Engineer: This site on AmpR, an HTH-type transcriptional activator from Enterobacteriaceae, mixes exposed arginines with leucines, a phenylalanine and a few acids. An antibody Fv has to cover the greasy patches without stranding charges or backbone polar groups.

The target is: MSKRLPPLNALRVFDAAARHLSFTRAAEELFVTQAAVSHQIKSLEDFLGLKLFRRRNRSLLLTEEGQSYFLDIKEIFFAINRRDA

The starting Fv is: VH: EVQLQESGAELVRPGTSVKMSCKAAGYTFPIYLMGWVKQRPGHGLEWIGDINLYNGNTNYNEKFKGKATLTADTSSSTAYMQLSSLTSEDSALYYCARGEISTPGLIDYWGQGTLVTVSA VL: DIVMTQSPASLSASVGETVTITCRASENIDDELTWYQQKQGKSPQLLVYNADYLAEGVPSRFSGSGSGTQFSLKINSLQPEDFGSYYCQHRYKYPLTFGTGTKLEIK

Predicted structure:
Amino acid sequence: MSKRLPPLNALRVFDAAARHLSFTRAAEELFVTQAAVSHQIKSLEDFLGLKLFRRRNRSLLLTEEGQSYFLDIKEIFFAINRRDA
Amino acid sequence: EVQLQESGAELVRPGTSVKMSCKAAGYTFPIYLMGWVKQRPGHGLEWIGDINLYNGNTNYNEKFKGKATLTADTSSSTAYMQLSSLTSEDSALYYCARGEISTPGLIDYWGQGTLVTVSA
Amino acid sequence: DIVMTQSPASLSASVGETVTITCRASENIDDELTWYQQKQGKSPQLLVYNADYLAEGVPSRFSGSGSGTQFSLKINSLQPEDFGSYYCQHRYKYPLTFGTGTKLEIK
């Protein structure tokens, strides 16, 4: 089976989680629960076959794959916004 | 192991320019921001600016626009800062500082600093 | 620009004491505050981010707190390696600015 596009809502969730480095604060921004954010991130990671975040104790940071993916997503969002301008 | 190796100390005259380097190792250079910070005794730390190594975009503290120019060479994993029209106010220790791409200003690794001394 | 003010500017304390350093932002920065530790003659090191998240390898005797405009860094049971300077820094908007610094000296 060829891969499909990632779920677009999960990209929105990832963008918020990456900017805050916190699932709780991303949930606050998106008006959803922290559990919903966590599930969306896990679903995205499963879809990609990659870990986007690493957790150590209380810390939450991007992996190098997460850094790279954030750059890709920002280019996508930037291109969409240019066309709306 | 992440390493940021800055170029050596500079003794320079007023009115000249200086270009310092920050060579990165132990990580994927283009997927992080590289920032620069000035430290003088009694003045604390001042953020100069950063460069997005993926797209080349820069953000400068307005205070340093026209003073500092940030560039990079991804093939050598090296970031550069040039300071122009040097005065005694530019005598300081200058750090390069690796930033998270999604949270500019979260600096997780610092170079050892380049000391610039501007003397007549 | 957001002005970051630290208090106290300097502090003397003995090994084993508990100290608290404060940082005040001139406007709301949510939780987007970072603490750095700079030991004498060394470059700064990441200590706390997002106001209360410890960086990797930072001992649990350090803790950060606060949101909005008032923030604190608490160091329980000071150790000899904790002496040096501490800086807060916001990442809320450009330009990024650092606090005025707090020098922690051995009594």

What kind of evidence do we have?

Analyst: All structures and outcomes here are computed, and none has experimental support. Numbering runs sequentially along each chain, not by an antibody scheme. Binder residues carry HC or LC, for heavy or light chain, and unlabelled residues are the target's. The best design so far serves as the template for each round.

Engineer: Start with HC S102Y/LC E32D. HC Ser102, in CDR-H3, hydrogen-bonds to the Ala18 backbone and rests against Ala18 and Phe70, while LC Glu32 in CDR-L1 only grazes His20. What happens?

Analyst: The predicted effect is negative, and the variant has no dependable binding pose. Tyrosine may be too large for the space serine occupies, but the two mutations cannot be separated here.

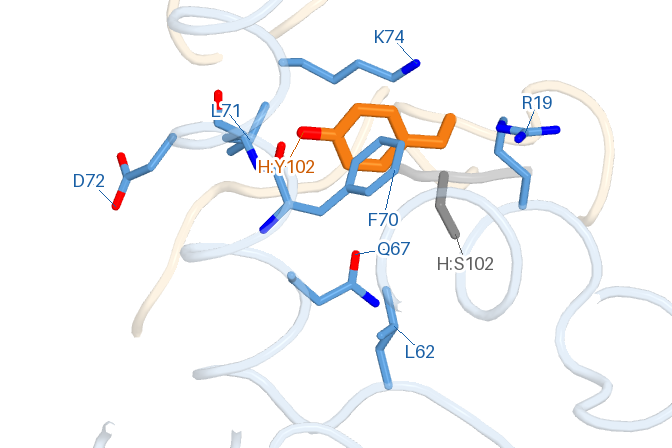
HC S102Y is overlaid on the template's pose near Arg19, Gln67 and Phe70, with the old side chain gray, the new one orange and target residues blue. Each close-up shows one of several predicted models, with close polar atoms joined by dashes; the text goes by what most predictions agree on, which may be fewer bonds.

Engineer: What about HC E100L/LC Y53F/LC R91P? All three original residues make hydrogen bonds: HC Glu100 to Gln67, LC Tyr53 to Ser22, and LC Arg91 to the Arg19 backbone.

Analyst: This also has a negative predicted effect, with no trustworthy pose. None of the new side chains can hydrogen-bond, and proline also constrains its loop, so there are several possible causes.

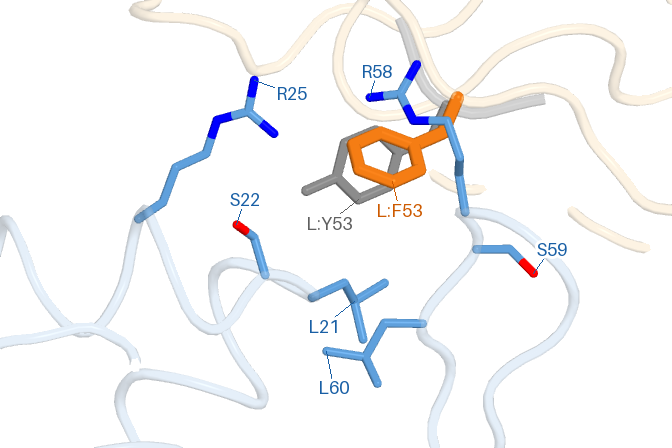
LC Y53F is overlaid on the template's pose beside Ser22, Ser59 and Leu60.

Engineer: And LC R91P alone, at that CDR-L3 contact with the Arg19 backbone?

Analyst: By itself it is predicted to be negative, again leaving the pose uncertain. It could therefore account for the previous round. The cause may be the missing hydrogen bond or proline's restriction of the backbone.

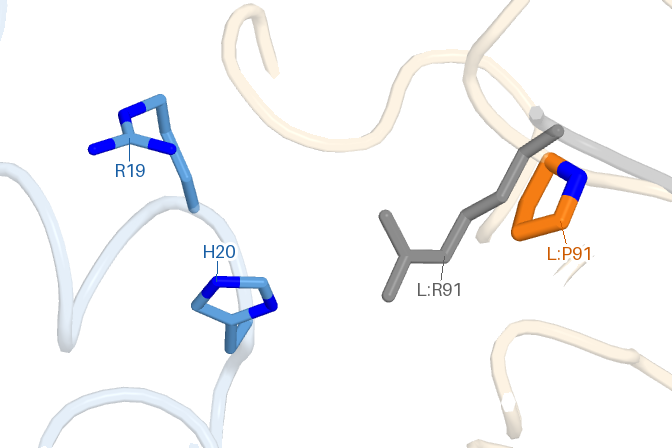
LC R91P is overlaid on the template's pose near Arg19 and His20.

Engineer: Take LC L54F, in CDR-L2, where the leucine just brushes Ser59.

Analyst: The predicted effect is positive, and this becomes the template. LC Phe54 lies against Arg58, and its backbone hydrogen-bonds to the Arg58 backbone and to Ser59. Elsewhere, LC Asp30 gains a salt bridge to Arg25 and LC Tyr53 reaches Leu60. A flat ring suits an arginine side chain, and that packing probably helps the backbones meet.

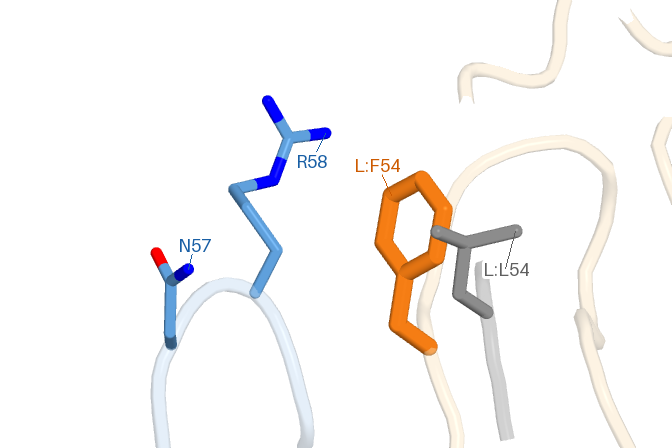
LC L54F is shown with Asn57 and Arg58.

Engineer: How does HC I31W/HC E100R/LC E56V fare? HC Ile31 in CDR-H1 contacts Glu64, Gln67 and Leu71, HC Glu100 bonds to Gln67, and LC Glu56 forms salt bridges with Arg54 and Arg56.

Analyst: The prediction is strongly negative, and no reliable pose emerges. Extra bulk against the helix, a reversed charge and the removal of salt bridges could each contribute.

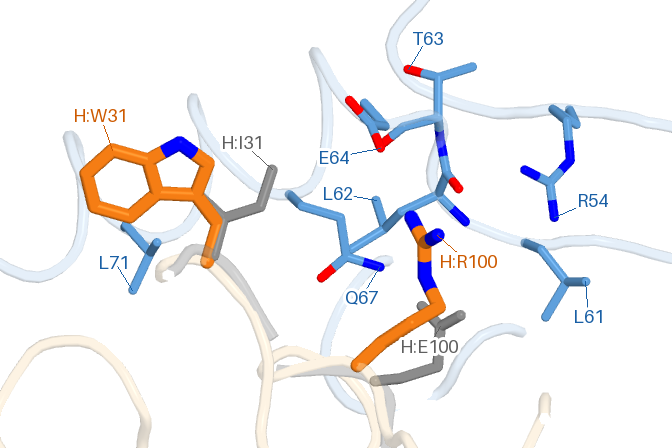
HC I31W/HC E100R is overlaid on the template's pose near Glu64, Gln67 and Leu71.

Engineer: Consider HC N57K/LC Y53F. HC Asn57 in CDR-H2 has no lasting target contact. LC Tyr53 hydrogen-bonds to Ser22 and sits against Ser22, Ser59 and Leu60.

Analyst: The pair has a positive predicted effect and is carried forward. LC Phe53 keeps that packing and adds Arg58, while HC Lys57 makes no steady contact either. LC Arg91 gains a bond to the His20 backbone, and LC Glu56 loses its bridge to Arg54. The tyrosine hydroxyl appears dispensable, though the contacts do not show which mutation brings the gain.

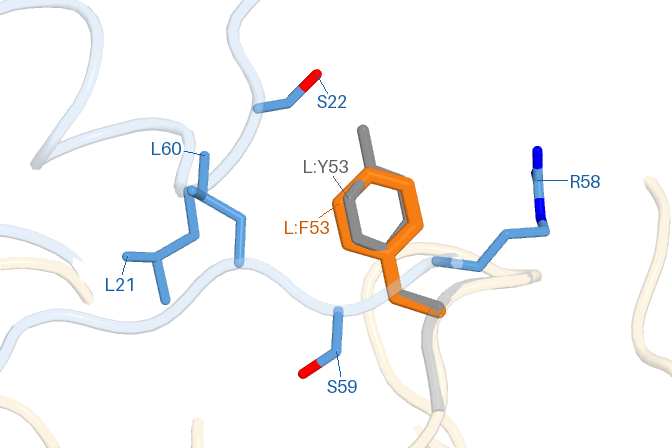
LC Y53F is shown among Ser22, Arg58, Ser59 and Leu60.

Engineer: Now LC D31L/F53Y/A55M. LC Asp31 lies against Arg25 and forms a salt bridge with it, LC Phe53 has the packing you describe, and LC Ala55 has no consistent contact.

Analyst: Together their predicted effect is positive, so all three enter the template. LC Leu31 still lies along Arg25, LC Tyr53 recovers the Ser22 bond, and LC Met55 lightly touches Leu61. The backbones of framework residues LC Val58, LC Pro59 and LC Phe62 now hydrogen-bond to Arg58, while LC Arg91 lets go of His20. The closer hold on Arg58 may outweigh the lost salt bridge, but no single mutation can take the credit.

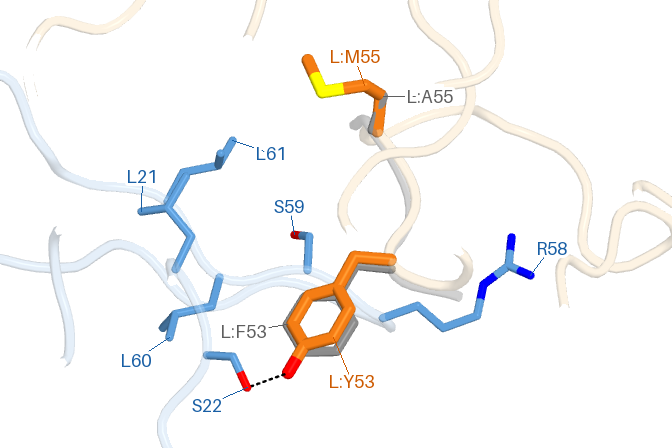
LC F53Y/A55M is shown with Ser22, Arg58, Ser59 and Leu61.

Engineer: What does LC Y53P/F54W do? These are the neighboring rings, the first on Ser22 and Ser59 and the second on Arg58.

Analyst: Its predicted effect is sharply negative. LC Pro53 hardly reaches Arg58 and gives up the tyrosine's contacts. LC Trp54 still packs against Arg58, but without the backbone pairing. Hydrogen bonds from LC Asn50 to the Leu21 backbone and from LC Phe62 to Arg58 also disappear. Proline may distort CDR-L2, although tryptophan's size could matter too.

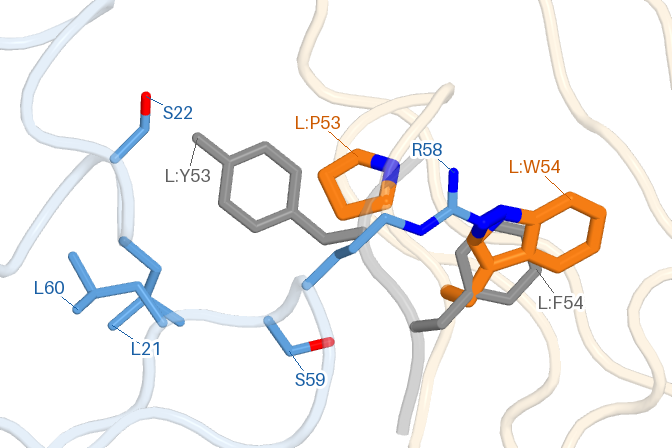
LC Y53P/F54W is shown beside Ser22, Arg58 and Ser59.

Engineer: Suppose LC E32D comes alone. In this template the glutamate has no stable target contact.

Analyst: Here the predicted effect is positive, and the mutation stays. LC Asp32 forms a salt bridge with Arg25, LC Asn50 gains a hydrogen bond to the same arginine, and LC Tyr53 regains Leu60. The charge is unchanged, so the shorter side chain presumably places it better. This points to HC Tyr102 as the problem in the opening round, although the template has since changed.

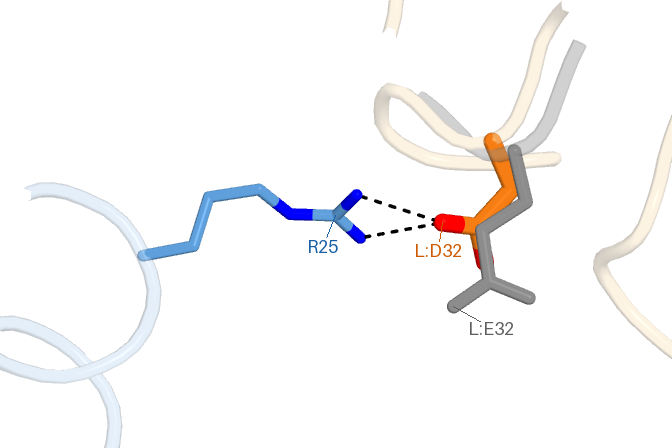
LC E32D is shown next to Arg25.

Engineer: And LC L31E/Y49H? LC Leu31 rests on Arg25. LC Tyr49, in the framework, contacts Ser59 and Leu61 and hydrogen-bonds to the Leu60 backbone.

Analyst: That comes out negative in the predictions. LC Glu31 makes a salt bridge to Arg25, while LC His49 bonds to Ser59 and the Leu60 backbone and packs on Leu21 and Leu61. However, LC Asp30 loses Arg25 and LC Val58 loses Arg58. The added acid may simply compete with its neighbor, but the histidine could equally be responsible.

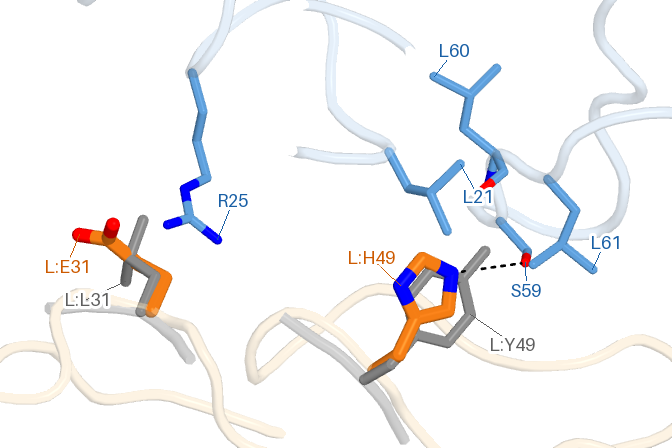
LC L31E/Y49H is shown with Leu21, Arg25, Ser59, Leu60 and Leu61.

Engineer: What if LC F54L restores leucine, in place of the residue that covers Arg58 and pairs with its backbone?

Analyst: The reversal has a negative predicted effect. LC Leu54 only skims Arg56, Arg58 and Ser59. LC Val58 and LC Phe62 lose their bonds to Arg58, and LC Tyr53 loses Leu60. With single mutations in both directions agreeing, the ring seems to organize this whole edge of the interface.

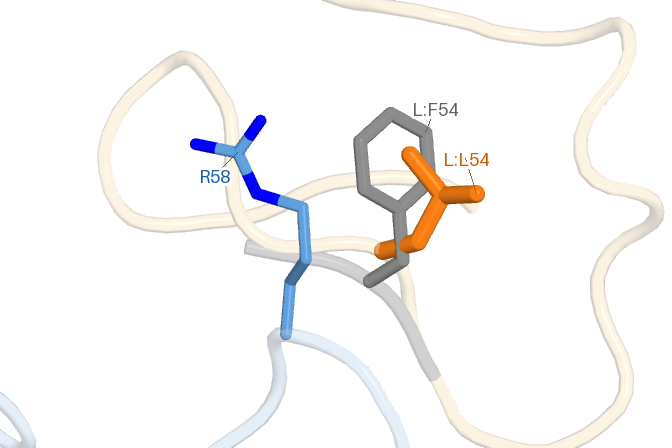
LC F54L is shown beside Arg58.

Engineer: Then there is HC S102G/LC N50I. HC Ser102 still contacts Ala18 and Phe70. LC Asn50, in CDR-L2, hydrogen-bonds to Arg25 and to the backbones of His20 and Leu21.

Analyst: A large negative effect is predicted, with no credible pose. Glycine removes the hydroxyl and may loosen CDR-H3, while isoleucine cannot replace the amide's hydrogen bonds. Either could leave target backbone groups without partners.

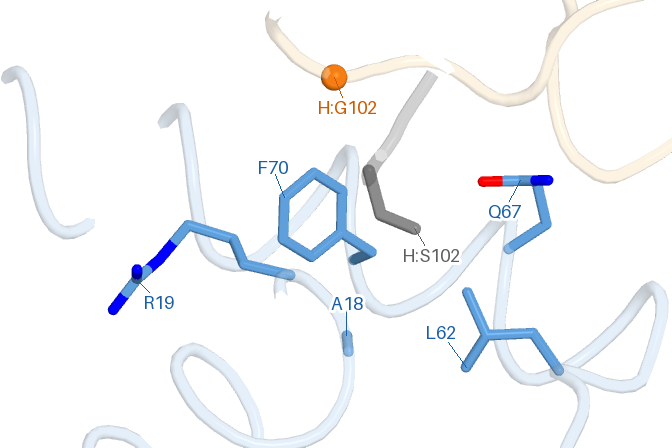
HC S102G is overlaid on the template's pose near Ala18, Arg19 and Phe70.

Engineer: How about HC T103V? That CDR-H3 threonine nestles against Arg19 and Leu21.

Analyst: The predicted effect is essentially neutral, so the template keeps threonine. HC Val103 makes the same contacts, and HC Ile101 picks up packing and a backbone bond with Gln67. The two side chains have similar shapes, which suggests that shape matters more than the hydroxyl in this template.

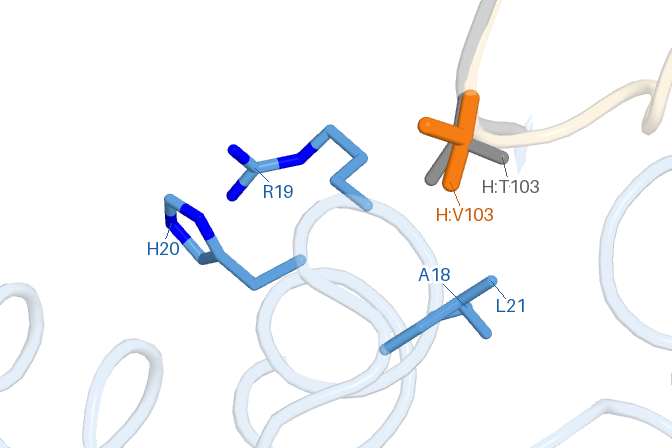
HC T103V is shown with Ala18, Arg19, His20 and Leu21.

Engineer: And HC T103P, at that same spot against Arg19 and Leu21?

Analyst: For proline the predicted effect is strongly negative. HC Pro103 leaves both partners and only grazes Lys74, while HC Ser102 loses its bond and packing with Ala18. New contacts from HC Ile101 to Phe70 and HC Leu106 to Leu21 do not compensate. Since valine is tolerated, the likely cause is a reshaped loop backbone.

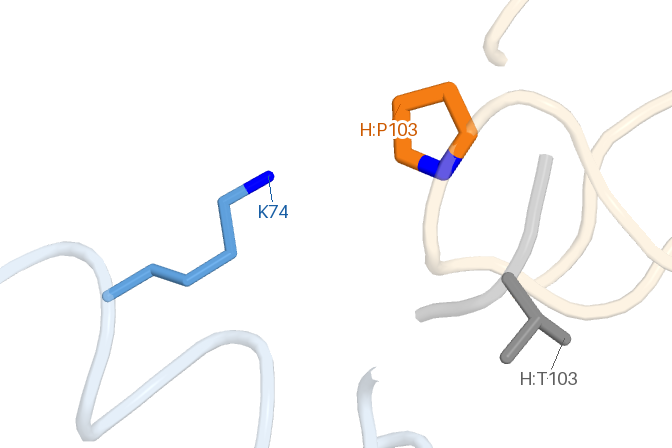
HC T103P is shown near Lys74, with the old binder overlaid on the new pose.

Engineer: What follows from LC E56A? This CDR-L2 glutamate lies against Arg56 and forms a salt bridge with it.

Analyst: The modelled effect is heavily negative, and the pose is no longer reliable. Alanine has neither the charge nor the reach, so the glutamate looks like an anchor. Its loss may also explain the earlier result with LC E56V.

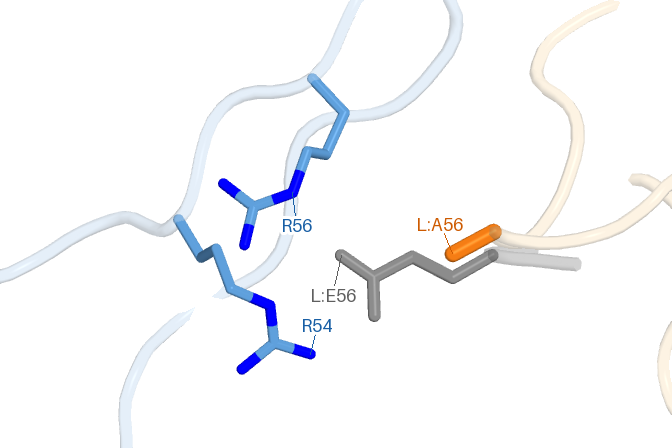
LC E56A is overlaid on the template's pose near Arg54 and Arg56.

Engineer: What of HC E100L/LC R91Y? HC Glu100 hydrogen-bonds to Gln67, and LC Arg91 now sits close to the like charge of Arg25.

Analyst: Their predicted effect is positive, and both are kept. HC Leu100 lightly touches Leu21 and Gln67, and LC Tyr91 has no steady target contact. HC Thr103 trades its packing for hydrogen bonds to the Ala18 and Arg19 backbones. Relief of charge repulsion is a plausible reason, though neither mutation is isolated. The arginine is replaceable in this template, so the earlier trouble may lie with proline itself.

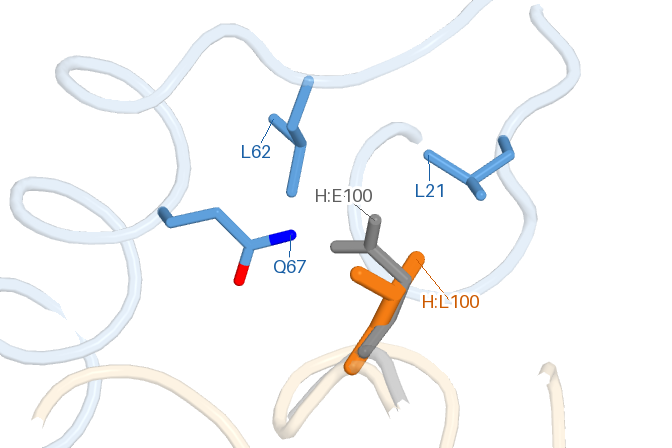
HC E100L is shown with Leu21, Leu62 and Gln67.

Engineer: Which design is best overall?

Analyst: The one from that round, which is predicted to be far better than the start and has a confidently modelled interface. It carries HC N57K/E100L and LC D31L/E32D/L54F/A55M/R91Y.

Its sequence is: VH: EVQLQESGAELVRPGTSVKMSCKAAGYTFPIYLMGWVKQRPGHGLEWIGDINLYNGKTNYNEKFKGKATLTADTSSSTAYMQLSSLTSEDSALYYCARGLISTPGLIDYWGQGTLVTVSA VL: DIVMTQSPASLSASVGETVTITCRASENIDLDLTWYQQKQGKSPQLLVYNADYFMEGVPSRFSGSGSGTQFSLKINSLQPEDFGSYYCQHYYKYPLTFGTGTKLEIK

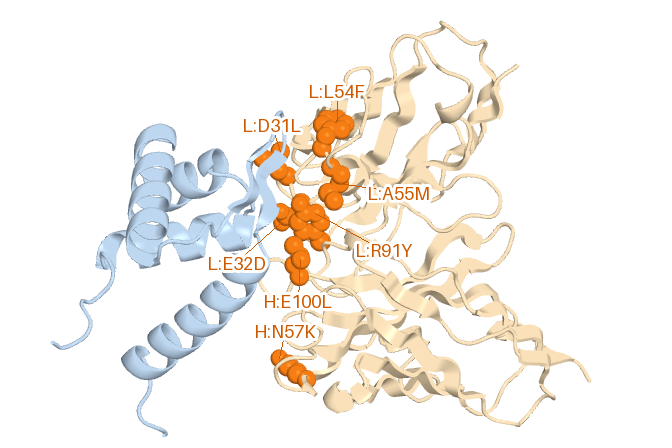
The whole final complex is shown with the target pale blue, the binder pale orange and side chains that differ from the start as orange spheres.

Engineer: So what does this target want from a binder?

Analyst: The predictions favor a partner suited to each of several arginines. LC Glu56 supplies an acid for Arg54 and Arg56. LC Phe54 supplies a ring for Arg58, which framework backbone groups also hold. Arg25 takes the short acids LC Asp30 and LC Asp32, with LC Leu31 alongside and a neutral residue at LC 91. Between these, the predictions favor the amide of LC Asn50, tyrosine at LC 49, and tyrosine or phenylalanine at LC 53.

On the heavy chain, they favor a small polar HC Ser102 against Ala18 and Phe70, and threonine or a similar shape at HC 103. HC Ile31, HC Tyr54 and HC Ile101 cover Leu71, and HC Thr28 bonds to Glu64, though none of these is tested alone.

They disfavor removing the LC Glu56 acid or the LC Phe54 ring, and placing proline at HC 103 or LC 91. Less certainly, because these come only in combinations, they argue against proline at LC 53, another acid at LC 31, and replacing HC Ser102 or LC Asn50.